The target was a bacterial serine-protein kinase.

Target sequence: MQRLSFDFPADTRILAKIGNLAADAGRNAGFNDVGIGDIQLAIDEACTNTIIHGLKKDPSRTFQLIIQWKTDEIEILIHEKGEPFDPSATRIPDPEASLEDRPVGGLGIYFVRELMDKVEYRTDEEGIKTLRMVKRVSKS

Starting binder sequence: MTLEERARALAEEFRPHFEKQFIDPEYTVEVFRKDGLYVIVFALRFKLPNGKGTYIKFTMYAEKEEDLFNLYRGVLINFFAN

This is the structural model for those sequences.
């Protein structure tokens, strides 16, 4: 098993480089070109949604991407952090408020579900949003 | 050479790429064991055009030393040598 954890600025210029790393991980895990293409497209959609909609393309903000692979399997996690806690603020974050705020023009999560074998999405009590994607090599 | 010495030497070979692509680049490399895995942490700190600092950080894990070094080299090449 190998794992690569990244902290990246919210900057779309890194997307091609992320795609290349995902392709290398997919090859090492044993995916063919079709599977690698699905992985690249899924990670591109997920990271684009995080950068544009989650972090508003503010390059002073970062997100965490984790790619973990072994023979015949790749797992991708994207951790989007919420706004930094401000102890002077009077409002209390609502952990349920973001359930309806999926990007309208972005079909990323539904599209990713067509490409990957498992897709899980949640927001924790601290406002951290996590997308988890798993793909396994198809045995035919 | 130790894994740490190899990892630092490789990062230094990439210094011209950092200096060409980033404003005021500074990097660090840490190498250790955790939970039975070899670990390399590479961080590059730099400035945005507005003067605000930011960073890119890679934390790489593998069960075998040579697999980890190969992963690390591939990451540096992919991100910085283009």
């Amino acid at each position: 098993m190998q794992r690569l954890s990244f902290d990246f600025p919210a900057d779309t210029r890194i997307l091609a480089k992320i795609g290349n790393l995902a392709a290398d991980a997919g090859r090492n895990a044993g995916f063919n070109d079709v599977g690698i293409g699905d992985i690249q497209l899924a990670i591109d959609e997920a990271c684009t949604n995080t950068i544009i909609h989650g972090l508003k393309k503010d390059p002073s903000r970062t997100f965490q991407l984790i790619i973990q692979w072994k023979t015949d399997e790749i797992e991708i996690l994207i951790h989007e952090k919420g706004e930094p806690f401000d102890p002077s603020a009077t409002r209390i974050p609502d952990p349920e408020a973001s359930l309806e705020d999926r990007p309208v023009g972005g079909l990323g999560i539904y599209f990713v579900r067509e490409l990957m074998d498992k897709v899980e999405y949640r927001t924790d009590e601290e406002g951290i949003k996590t997308l988890r994607m798993v793909k396994r090599v198809s045995k035919s | 050479m130790t894994l740490e010495e190899r990892a630092r030497a490789l990062a230094e070979e990439f210094r011209p790429h950092f200096e060409k692509q980033f404003i005021d680049p500074e990097y660090t490399v840490e190498v250790f064991r955790k939970d039975g895995l070899y670990v390399i942490v590479f961080a590059l700190r730099f400035k945005l055009p507005n003067g605000k600092g930011t960073y890119i950080k890679f934390t790489m894990y593998a069960e075998k030393e040579e697999d980890l070094f190969n992963l690390y080299r591939g990451v540096l090449i992919n991100f910085f040598a283009n």

All structures and binding outcomes described here were computed, and none was measured.

## Candidate 1: position 57

The mutation was K to Y at position 57, in binder strand 3, where the lysine paired backbone to backbone with target D7. Predicted recognition of the target was poorer than in the incumbent, the starting design. The tyrosine kept the pairing and reached target P87, so the contacts did not explain the decline.

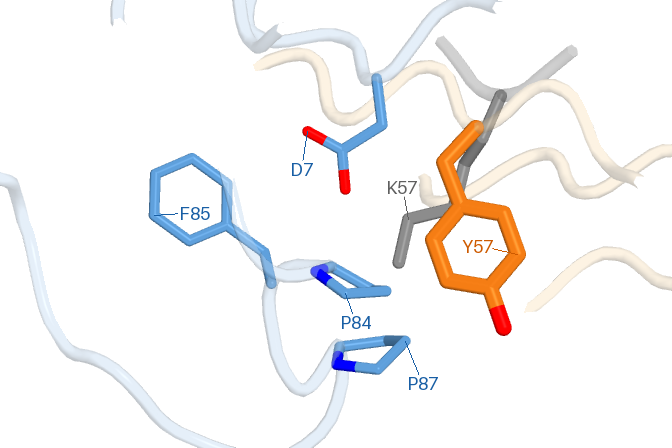
K to Y at position 57, with the old side chain gray, the new one orange, and target D7, P84, F85 and P87 blue. These views use one predicted model apiece and draw its polar contacts as dashes; the text follows the consensus of the predictions, so the two can differ.

## Candidate 2: positions 55 and 63

Y to F at position 55 came with E to D at position 63. Binder Y55, in strand 3, had rested against target D7 and T62, while loop residue E63 grazed target M1. This binder was predicted to stick about as well as the incumbent. The phenylalanine only brushed target P9, and the aspartate hydrogen-bonded to the backbone of target M1. Neither mutation was kept.

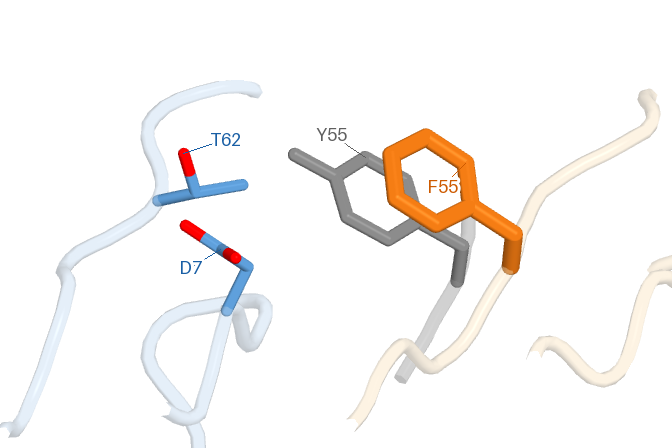
Y to F at position 55, with target D7 and T62.

## Candidate 3: position 55

Y to L at position 55 replaced the same ring beside target D7 and T62, this time alone. It seemed not to matter for predicted binding and was not retained. The leucine made only faint contact with target D7 and P9, suggesting that the ring was dispensable.

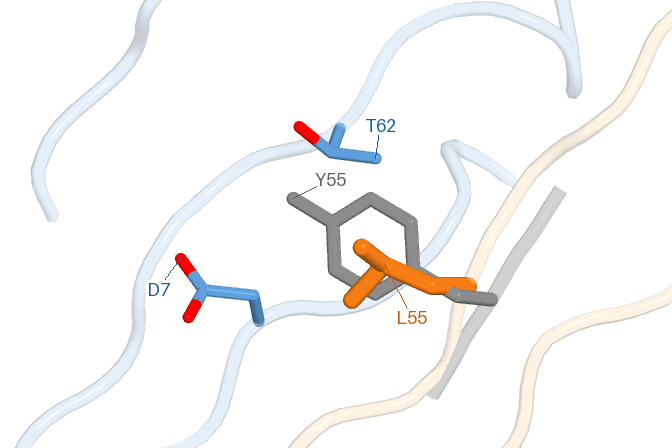
Y to L at position 55, with target D7 and T62.

## Candidate 4: position 57

K to F at position 57 again replaced the lysine paired with target D7. Modelled recognition was poorer than in the incumbent. The phenylalanine kept the pairing and lay against target D7 and F85, while binder F58 lost target L4. Together with the tyrosine result, this suggested that a rigid ring suited the site less than a flexible, positive side chain near the target's acidic D7.

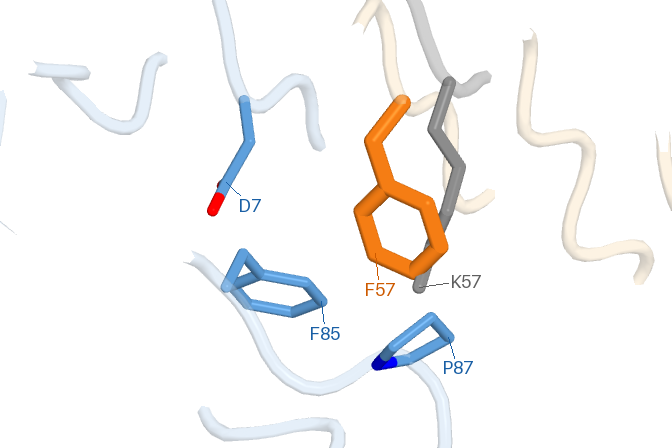
K to F at position 57, with target D7, F85 and P87.

## Candidate 5: positions 58 and 79

F to N at position 58 accompanied F to Y at position 79. Binder F58, in strand 3, had covered target L4, F6 and F8. Binder F79, in helix 2, had touched target F8, K17 and L21. The variant was predicted to stick worse than the incumbent.

The asparagine bonded to the backbone of target S5 but kept only F6 of its hydrophobic partners. The tyrosine traded target L21 for I14, and binder N78 lost its contacts. Added polarity on a greasy surface was a plausible cause, though neither mutation was tested alone.

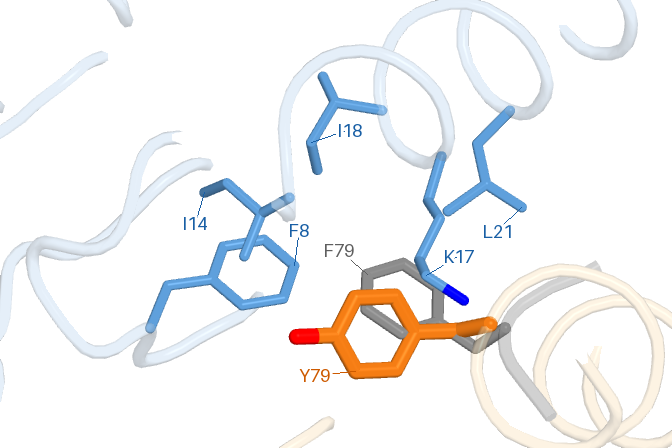
F to Y at position 79, with target F8, I14, K17, I18 and L21.

## Candidate 6: positions 48 and 71

L to K at position 48, in strand 2, joined L to Y at position 71, in helix 2. The leucines had touched target P59 and W69, respectively. The pair seemed to hurt predicted binding severely relative to the incumbent. Both contacts survived and the tyrosine added target Q2 and L4, but binder F58 and V75 lost their hold on that L4. The larger ring may have crowded them out, although the lysine could also have been responsible.

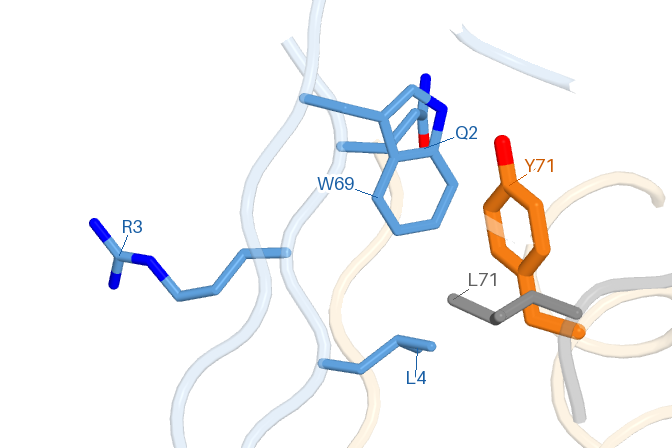
L to Y at position 71, with target Q2, R3, L4 and W69.

## Candidate 7: position 78

N to Y at position 78 replaced a helix 2 residue that touched target L21 and hydrogen-bonded to target N20 and the K17 backbone. Computed recognition was poorer than in the incumbent. The tyrosine lay along target N20, L21 and D24 and bonded to D24 instead. The short amide probably fitted this target helix better.

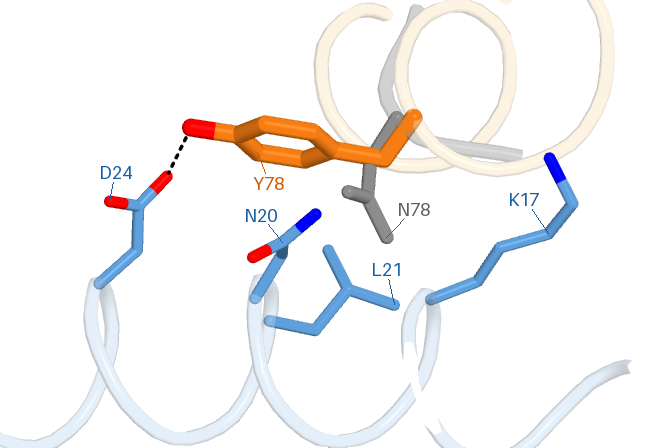
N to Y at position 78, with target K17, N20, L21 and D24.

## Candidate 8: positions 63 and 79

E to Q at position 63 changed the loop residue grazing target M1, and F to R at position 79 replaced the ring against target F8, K17 and L21. The binder bearing both was predicted to stick far worse than the incumbent. The glutamine had no lasting contact, and the arginine retained only target K17. Placing a positive charge in a hydrophobic patch beside a lysine was the likelier cause, but it was not isolated.

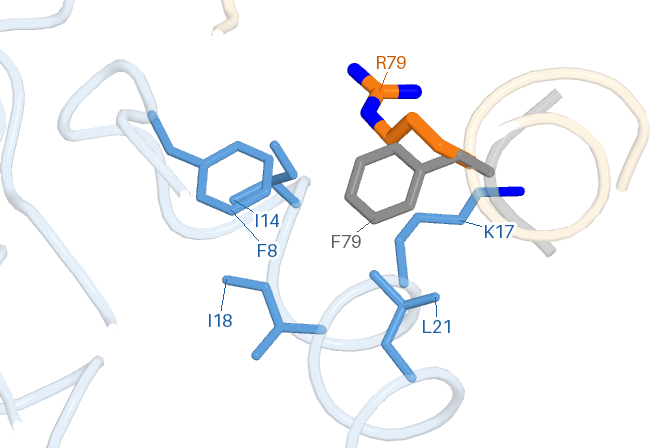
F to R at position 79, with target F8, I14, K17, I18 and L21.

## Candidate 9: positions 54 and 61

T to M at position 54 and Y to E at position 61 both fell in strand 3. The threonine had skimmed target P9 and P59, while the tyrosine lay against target R3 and paired with its backbone. The mutations seemed not to matter for modelled binding, and the incumbent stayed. The methionine settled against target P9 and the glutamate added a salt bridge to target R3, perhaps merely offsetting the loss of the ring.

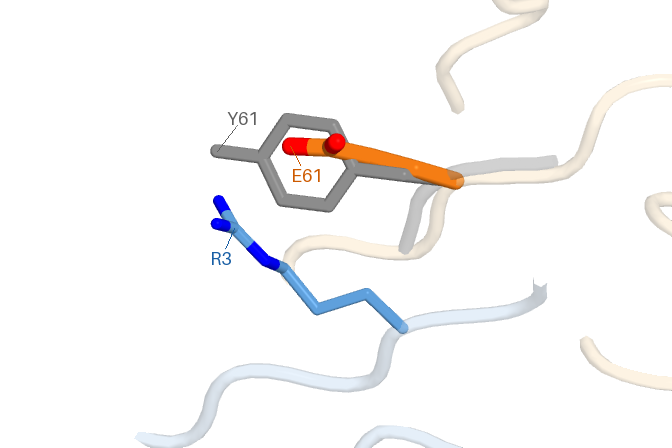
Y to E at position 61, with target R3.

## Candidate 10: position 17

H to L at position 17 changed a helix 1 residue with no persistent target contact. Predicted recognition improved, and this variant became the incumbent. The leucine also stayed clear of the target. Elsewhere, binder Y55 gained hydrogen bonds to target D7 and T62, binder L48 reached target S60, and binder F58 lost target L4. The benefit was presumably indirect, perhaps through better packing within the binder.

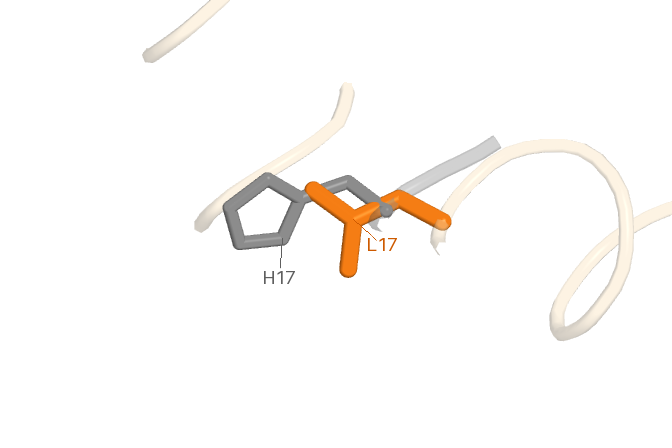
H to L at position 17, with no target residue close enough to be drawn.

## Candidate 11: positions 56 and 59

I to R at position 56 came with T to Q at position 59, both in strand 3. The isoleucine had touched target F8 and P9, and the threonine had paired with the backbone of target S5. This binder was expected to stick about as well as the incumbent and was not kept. The arginine retained target F8, while the glutamine kept the pairing and reached target T90. Gains at target M1 and L4 may have balanced losses at target P59 and S60.

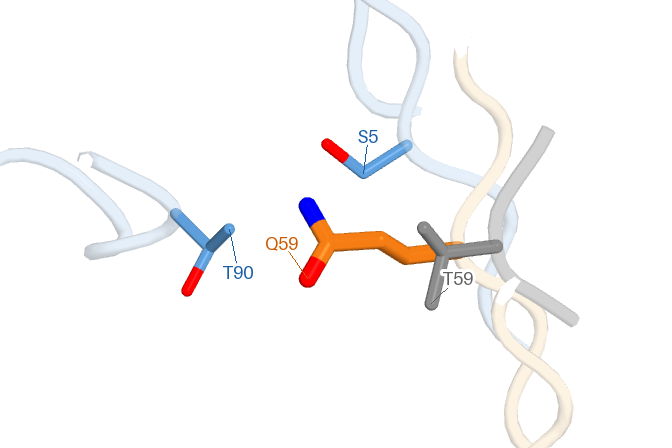
T to Q at position 59, with target S5 and T90.

## Candidate 12: positions 57 and 79

K to R at position 57 was combined with F to L at position 79. The lysine had paired with and leaned on target D7, and the phenylalanine had met target F8, K17 and L21. The combination seemed to help predicted binding, and both mutations entered the incumbent.

The arginine added a salt bridge to target D7 and hydrogen bonds to the target loop backbone at D86, P87 and A89, despite the like charge of nearby target K81. The leucine kept target F8 and K17, and binder V75 gained target F6. Either the arginine's bonding or the fit of a smaller hydrophobic residue could have explained the gain.

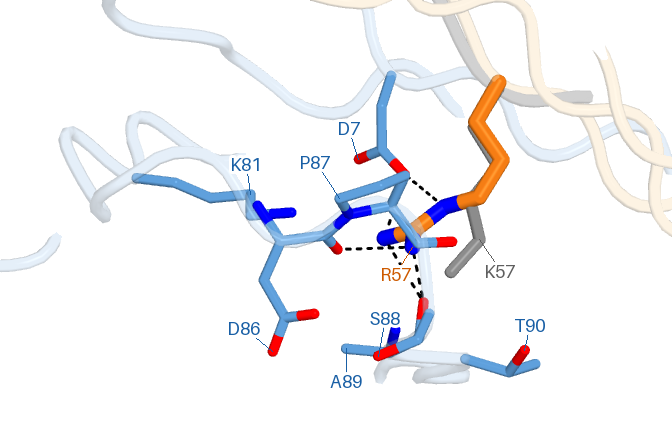
K to R at position 57, with the old binder laid onto the new pose, beside target D7, K81, D86, P87 and A89.

## Candidate 13: positions 41 and 46

V to A at position 41 and F to Q at position 46 altered strand 2 residues that only brushed target T90 and P9, respectively. Modelled recognition was far poorer than in the incumbent. The alanine sat against target T90, the glutamine had no stable contact, and binder Y55 lost target D7. These modest changes did not explain so large a drop, which may have reflected weaker hydrophobic support within the binder.

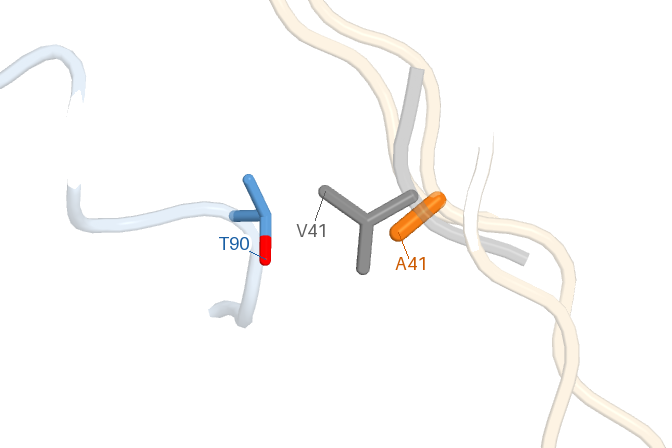
V to A at position 41, with target T90.

## Candidate 14: position 54

T to F at position 54 removed a threonine that, in the incumbent, hydrogen-bonded to the backbone of target P59. This binder was predicted to stick far worse. The ring lay against target P9 and P59, the binder shifted, and its L48 and K52 lost contact with the target's P59–S60 loop. Since flexible methionine had been tolerated in an earlier pair, rigid bulk seemed the likely problem.

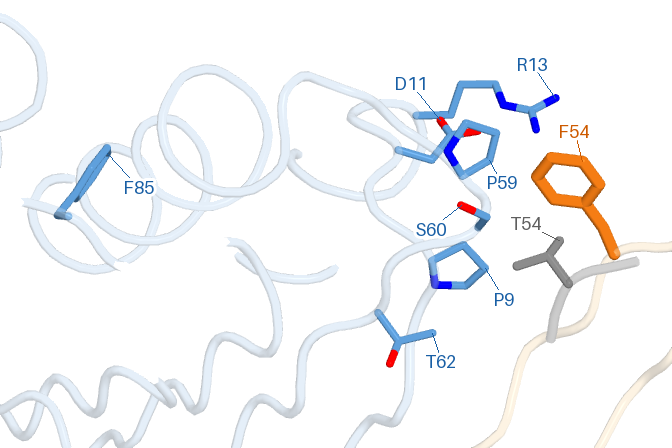
T to F at position 54, with target residues including P9, P59 and S60.

## Candidate 15: positions 43 and 57

A to T at position 43 accompanied R to K at position 57. The alanine, in strand 2, had grazed target P87, and the arginine had bonded to target D7, D86, P87 and A89. The pair seemed not to matter for computed binding, so the incumbent stayed.

The threonine had no lasting contact. The lysine remained against target D7 without the salt bridge or loop bonds, while binder Y55 and N78 regained hydrogen bonds. This hinted that binder L79 mattered more than R57 in candidate 12, although the added threonine prevented a clean comparison.

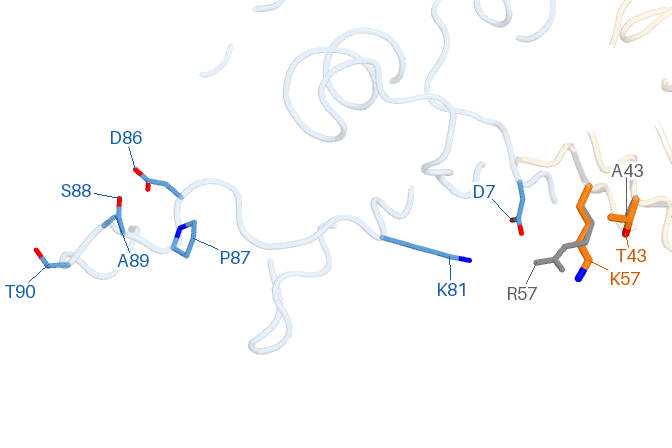
R to K at position 57 and A to T at position 43, with target D7, K81 and D86 through T90.

## Candidate 16: position 45

R to K at position 45 changed a strand 2 residue resting on target P87. Predicted recognition was about equal to that of the incumbent, which was retained. The lysine made no consistent target contact, suggesting that the arginine's contact contributed little.

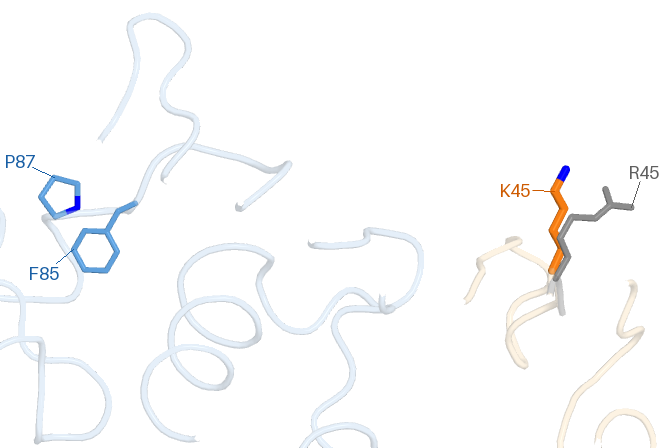
R to K at position 45, with target F85 and P87.

## Candidate 17: position 41

V to I at position 41 enlarged the strand 2 residue skimming target T90. This binder was expected to stick about as well as the incumbent and was not adopted. The isoleucine did not reliably reach the target, so that light contact was probably unimportant.

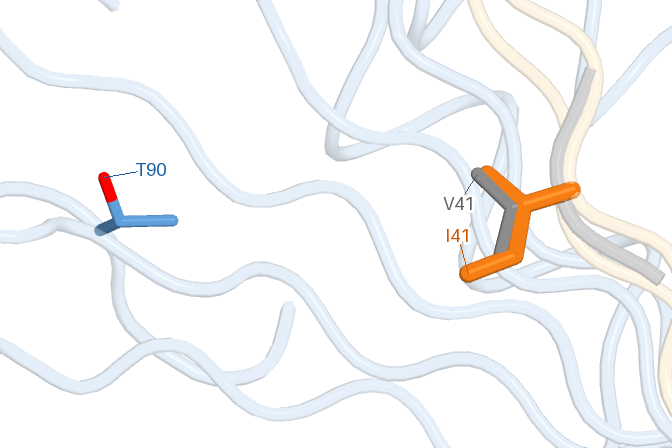
V to I at position 41, with target T90.

## The overall best and what the predictions favored

Candidate 12 was the best design, carrying H to L at position 17, K to R at position 57 and F to L at position 79. It was predicted to bind far better than the start, with a confidently modelled interface.

Final sequence: MTLEERARALAEEFRPLFEKQFIDPEYTVEVFRKDGLYVIVFALRFKLPNGKGTYIRFTMYAEKEEDLFNLYRGVLINLFAN

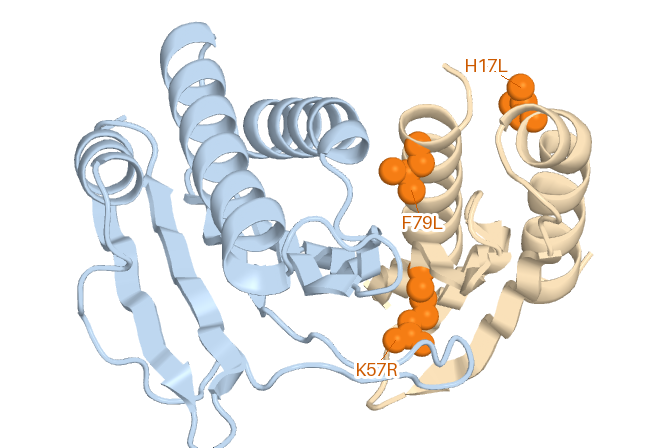
The whole final complex, with the target pale blue, the binder pale orange, and side chains that differ from the start as orange spheres.

The predictions favored a binder strand paired with the target's, joining the backbones of binder positions 57 and 59 to target D7 and S5. Alongside it, hydrophobic binder residues I56, F58, M60, L71, V75 and L79 covered target L4, F6, F8 and W69. The preferred binder side chains were arginine or lysine at 57, asparagine at 78, leucine at 17 away from the interface, and probably leucine at 79. Threonine suited position 54, while positions 45, 55, 56, 59 and 61 tolerated the substitutions tried.

The predictions disfavored aromatic rings at binder positions 54, 57 and 78, even though these made new contacts. On the weaker evidence of paired mutations, they also argued against polar or charged replacements at 46, 48, 58 and 79, tyrosine at 71, and alanine at 41.